Designing a minibinder against a bacterial nitroreductase

The target, a bacterial nitroreductase: MIDVVAKTYRNTLIRRVGNIVIGGAVKLGVAPSYYVLLTILGRRSGVERTIPIRLMKHEGQEWFVAPYGPRDWVLNARAAGVAVVRRGRRSRQVRLVEVSAPVAAPVLAAYARKEPVTRPFFDARVGDPVSAFEAEAARHPVFRVEN

The starting binder, 94 residues long: HIMTEDEKEERLKRLKELKIAVKILIKLFKFLVKLYKELVKDTKKEIKESQGDKKELKIALFEYQAFVLNYKSSVEYHKEVYKRIVKEIKELEQ

The site runs along a helical stretch of the target, from polar K7, R10, N11 and R15 to nonpolar I14, G18, V21, I22, A25 and L28. Nearby lie the target's V30–P32 loop, strand residue Y35, loop residues Y68 and R71, and helical V117, P120 and F121. The binder meets this surface with two helices.

All structures and binding outcomes here are predictions from modeled complexes, not measurements. Mutations are always in the binder, and each variant is compared with its parent, the best design so far.

Variant 1. L25→V + Y77→W leaves predicted binding about where it was. In helix 1, the shorter valine only grazes target A25, which leucine rested against. In helix 2, tryptophan keeps tyrosine's contact with target A31 and P32 and adds a hydrogen bond to the V30 backbone. Small gains and losses may cancel, and the starting design remains the parent.

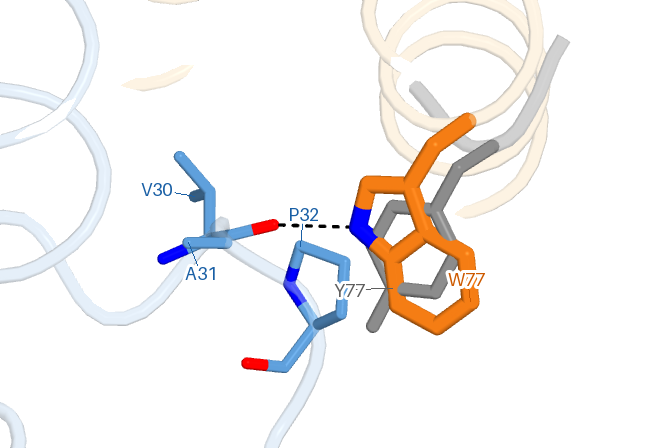
Y77→W beside target V30, A31 and P32, with the old side chain in gray, the new one in orange and target residues in blue. Each close-up shows one of several predicted models, with close polar atoms joined by dashes; the text counts only contacts that most of the models share.

Variant 2. One would expect E63→A + V81→T to bind far more weakly than the parent. The model finds no reliable placement for this binder. In the parent, E63 of helix 2 forms salt bridges with target R15 and R71 and touches F121, while V81 lies against target V30. Alanine removes the charge and threonine puts a hydroxyl into a nonpolar contact, so either could be responsible.

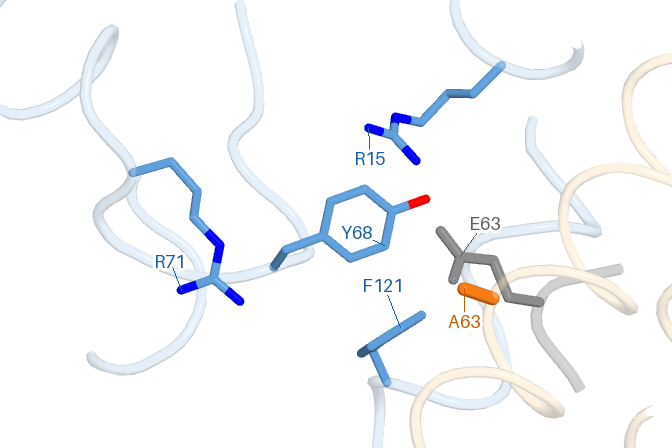
E63→A with target R15, Y68, R71 and F121.

Variant 3. Carrying L39→S + I59→F, the design is predicted to be a stronger binder. Serine trades leucine's contact with target I14 for hydrogen bonds to R10 and N11, a sensible exchange where the target turns polar. In helix 2, I59 had no lasting contact, whereas the larger phenylalanine reaches target F121. Either or both may explain the gain, and this variant becomes the parent.

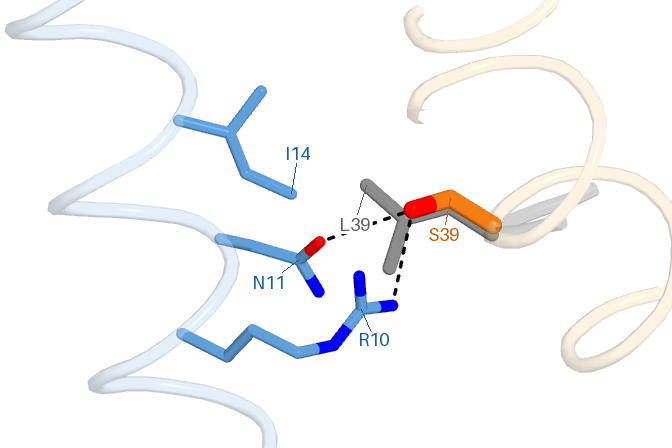
L39→S with target R10, N11 and I14.

Variant 4. As a result of Y36→M + N70→M, predicted affinity is lost. M36 touches target I14, as tyrosine did. N70 only brushed target V117, while M70 lies against target I22, and binder Y71 loses its own contact there. The methionine may simply displace a useful neighbor, though the contacts do not settle the cause. The parent stands.

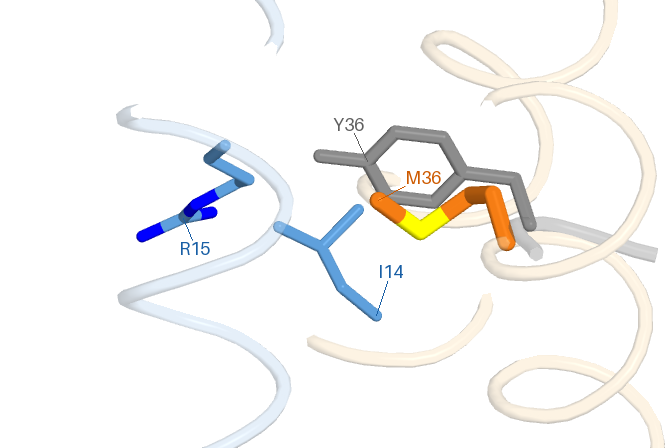
Y36→M near target I14 and R15.

Variant 5. Should V22→L + L32→R be made, recognition of the target is expected to deteriorate sharply. No convincing complex emerges. In the parent, binder V22 meets target V30, and binder L32 covers target G18 and V21. Glycine has no side chain, so a helix can approach closely there, and a charged arginine would probably be buried without a partner. The larger leucine at 22 could also contribute.

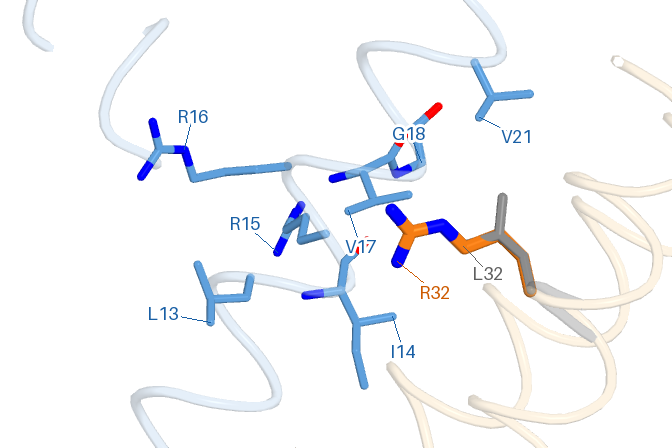
L32→R, laid onto the parent's pose, near target I14, V17, G18 and V21.

Variant 6. L25→F + E63→L is predicted to be a severe impairment. Again the binder has no dependable position. Phenylalanine may be too bulky where leucine met target A25, and leucine at 63 cannot pair with target R15 or R71. The lost carboxylate is shared with variant 2, which makes it the leading suspect.

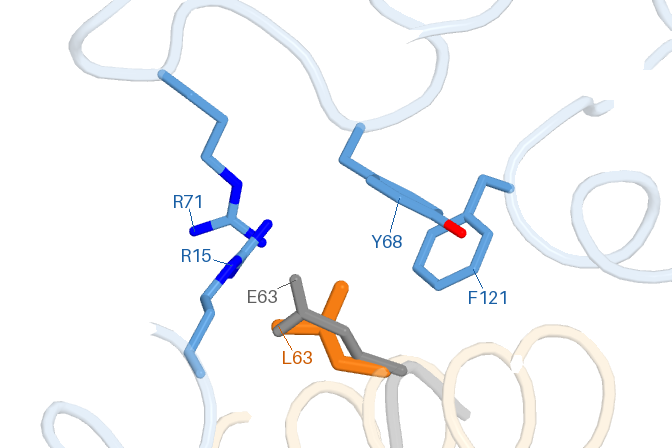
E63→L, laid onto the parent's pose, with target R15, Y68, R71 and F121.

Variant 7. With V22→A + Y77→I, predicted binding moves steeply downward. The binder shifts on the target. Its A22 no longer reaches target V30 and only skims V21, while I77 leaves target A31 and P32 for I22. Binder V81 also loses target V30. These smaller side chains apparently loosen the hold on the loop, and the parent is kept.

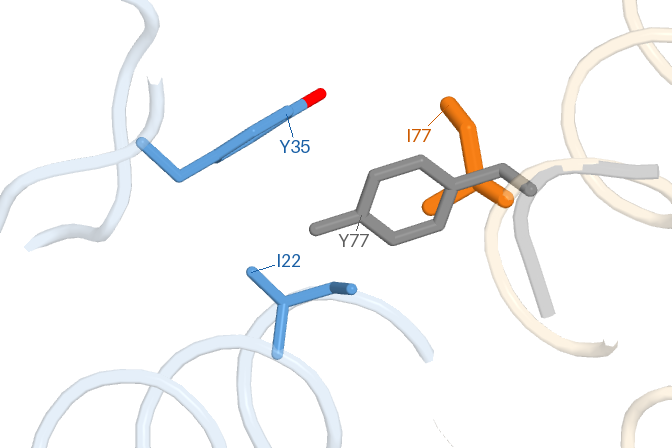
Y77→I near target I22 and Y35, with the old binder laid onto the new pose.

Variant 8. One would expect L18→I + F59→E to bind less tightly. Leucine in helix 1 rested on target L28, but isoleucine makes only a glancing contact with V30. Glutamate gives up the ring's contact with target F121 and finds no stable partner. A new salt bridge from binder E38 to target R10 seems unable to offset the lost nonpolar contacts, so neither mutation is retained.

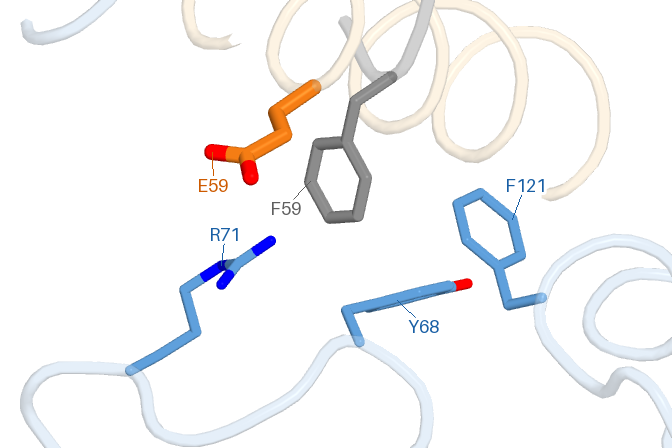
F59→E with target Y68, R71 and F121.

Variant 9. Carrying E63→M + Y64→I, the design is predicted to be a much weaker binder. The model cannot place it with confidence. Methionine has roughly glutamate's reach but no charge for target R15 and R71. Isoleucine lacks the hydroxyl and ring of Y64, which hydrogen-bonds to target N11 and lies against it. Both changes plausibly leave polar target groups unpartnered.

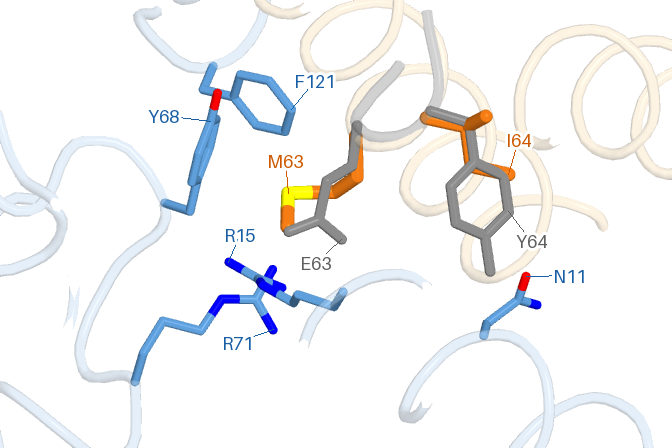
E63→M + Y64→I, laid onto the parent's pose, with target N11, R15, Y68, R71 and F121.

Variant 10. Y64→V + A66→Q costs predicted affinity. Valine loses both the hydrogen bond and the close contact with target N11. Glutamine keeps alanine's contact with target V117 and extends to F121, but apparently does not compensate. With E63 intact, this result suggests that Y64 matters in its own right, although Q66 may share the blame. The parent is unchanged.

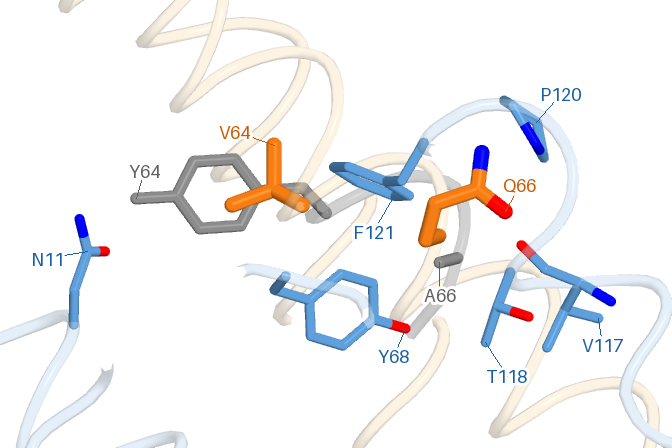
Y64→V + A66→Q with target N11, Y68, V117, P120 and F121.

Variant 11. Should E46→D + S74→F be made, recognition is expected to improve. Aspartate preserves the salt bridge to target K7 at the end of helix 1. In helix 2, S74 made no consistent contact, while phenylalanine settles against target I22, P32 and Y35. Filling this nonpolar space is the likelier source of the gain, though binder E38 also picks up a salt bridge to target R10. Both mutations pass into the new parent.

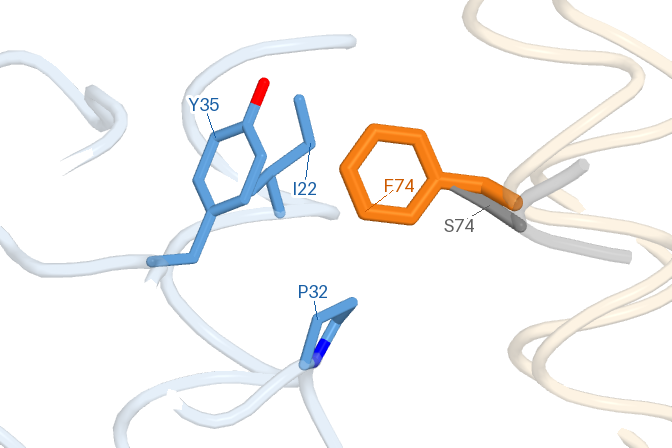
S74→F with target I22, P32 and Y35.

Variant 12. F62→L + Y77→H is a predicted improvement. Leucine maintains the contact with target F121, which binder E63 now touches too. Histidine stays against target A31 and P32 and adds a hydrogen bond to the V30 backbone, while binder L18 gains contact with V30. Tryptophan made such a bond in variant 1 without a net benefit, so the bond alone may not explain this result. This variant becomes the parent.

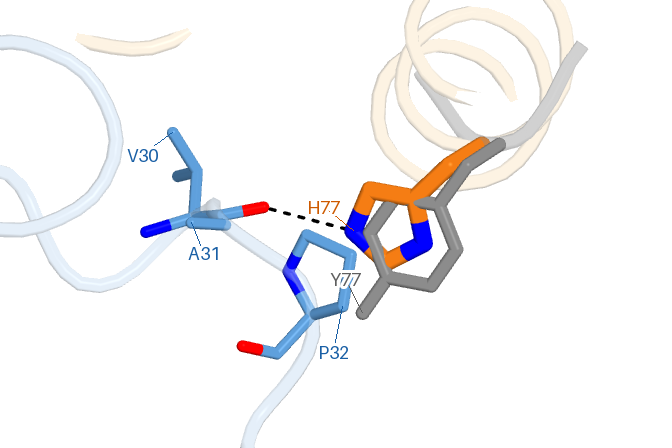
Y77→H with target V30, A31 and P32.

Variant 13. L32→F + L69→E leaves predicted binding roughly level. Phenylalanine still covers target G18, exchanging V21 for I14 and V17, and glutamate touches target V117 as leucine did. Binder L35, E38 and S39 lose their polar links to target R10, perhaps offset by the ring's broader contact. Position 32 seems to tolerate a larger nonpolar residue, but the parent is kept.

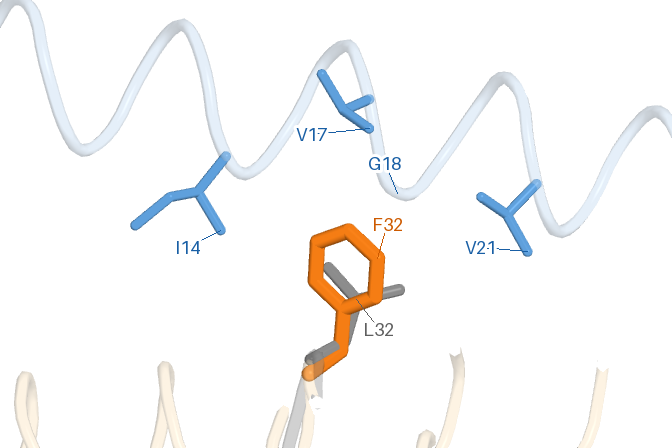
L32→F with target I14, V17, G18 and V21.

Variant 14. One would expect E63→D + Y64→L to bind more weakly. Aspartate retains the salt bridge to target R71 but no longer reaches F121. Leucine loses the hydrogen bond to target N11 and scarcely touches it. Binder L35, E38 and S39 lose their links to target R10, although D42 gains one. Keeping the negative charge may be why this drop is milder than in variant 9. The parent stands.

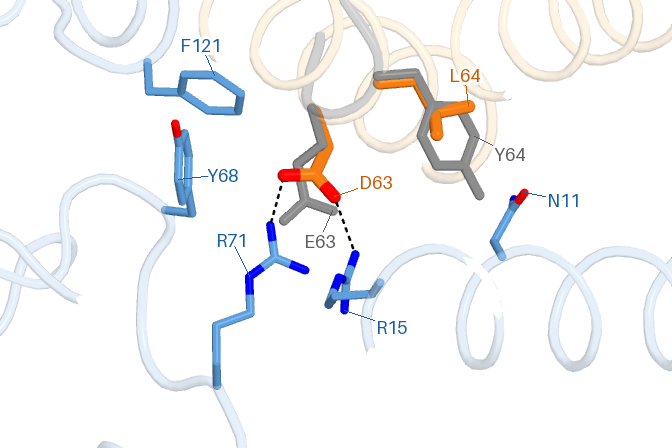
E63→D + Y64→L with target N11, R15, Y68, R71 and F121.

Variant 15. Carrying E63→L + H77→N, the design is predicted to be a far weaker binder. It adopts a different pose. L63 loses target R71 and F121 and has no steady partner. N77 leaves the target's V30–P32 loop to touch Y68 and F121 and hydrogen-bond to R71. These new contacts probably reflect a binder that has lost two anchors, and neither mutation is kept.

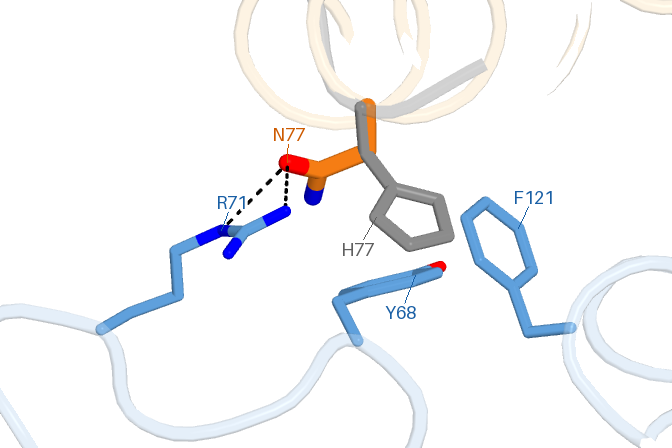
H77→N with target Y68, R71 and F121, with the old binder laid onto the new pose.

The best design overall is variant 12, carrying L39→S + E46→D + I59→F + F62→L + S74→F + Y77→H. Its interface is modeled with confidence, and it is predicted to bind far better than the start.

Its sequence: HIMTEDEKEERLKRLKELKIAVKILIKLFKFLVKLYKESVKDTKKDIKESQGDKKELKFALLEYQAFVLNYKSFVEHHKEVYKRIVKEIKELEQ

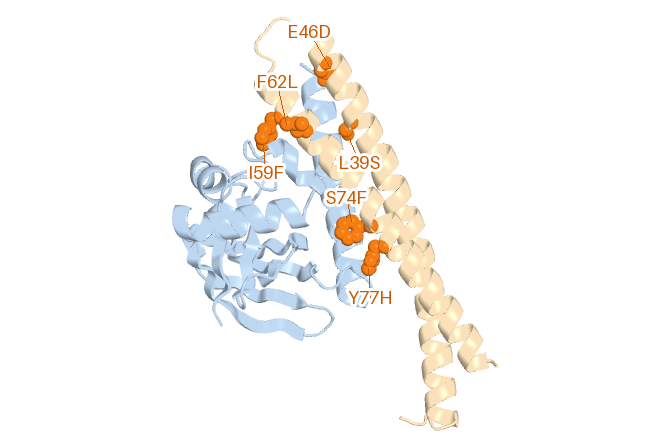
The whole final complex, with the target in pale blue, the binder in pale orange and side chains that differ from the start as orange spheres.

For this target, the predictions favor a nonpolar core with specific polar partners at its edges, bearing in mind that every mutation was tried in a pair. On helix 1, they favor binder V22 against target V30, a moderate aliphatic residue at 25 against A25, and leucine or phenylalanine at 32 over G18. Binder L28, F29, L35 and Y36 cover target V21, I22 and I14. At the polar end, binder S39 hydrogen-bonds to target R10 and N11, while acidic residues at 38 and 46 meet R10 and K7.

On helix 2, the predictions favor glutamate at 63 for target R71, tyrosine at 64 for N11, and nonpolar residues at 59 and 62 around F121. They also favor phenylalanine at 74 against target I22, P32 and Y35, and a ring at 77, histidine in the best design, holding the target's V30–P32 loop alongside binder H78 and V81.

Above all, the predictions argue against an uncharged residue at binder position 63, since every such variant fares far worse. They also disfavor aliphatic replacements at 64, losing the ring at 77, a charge at 32 or 59 and, less certainly, resizing V22 or enlarging L25.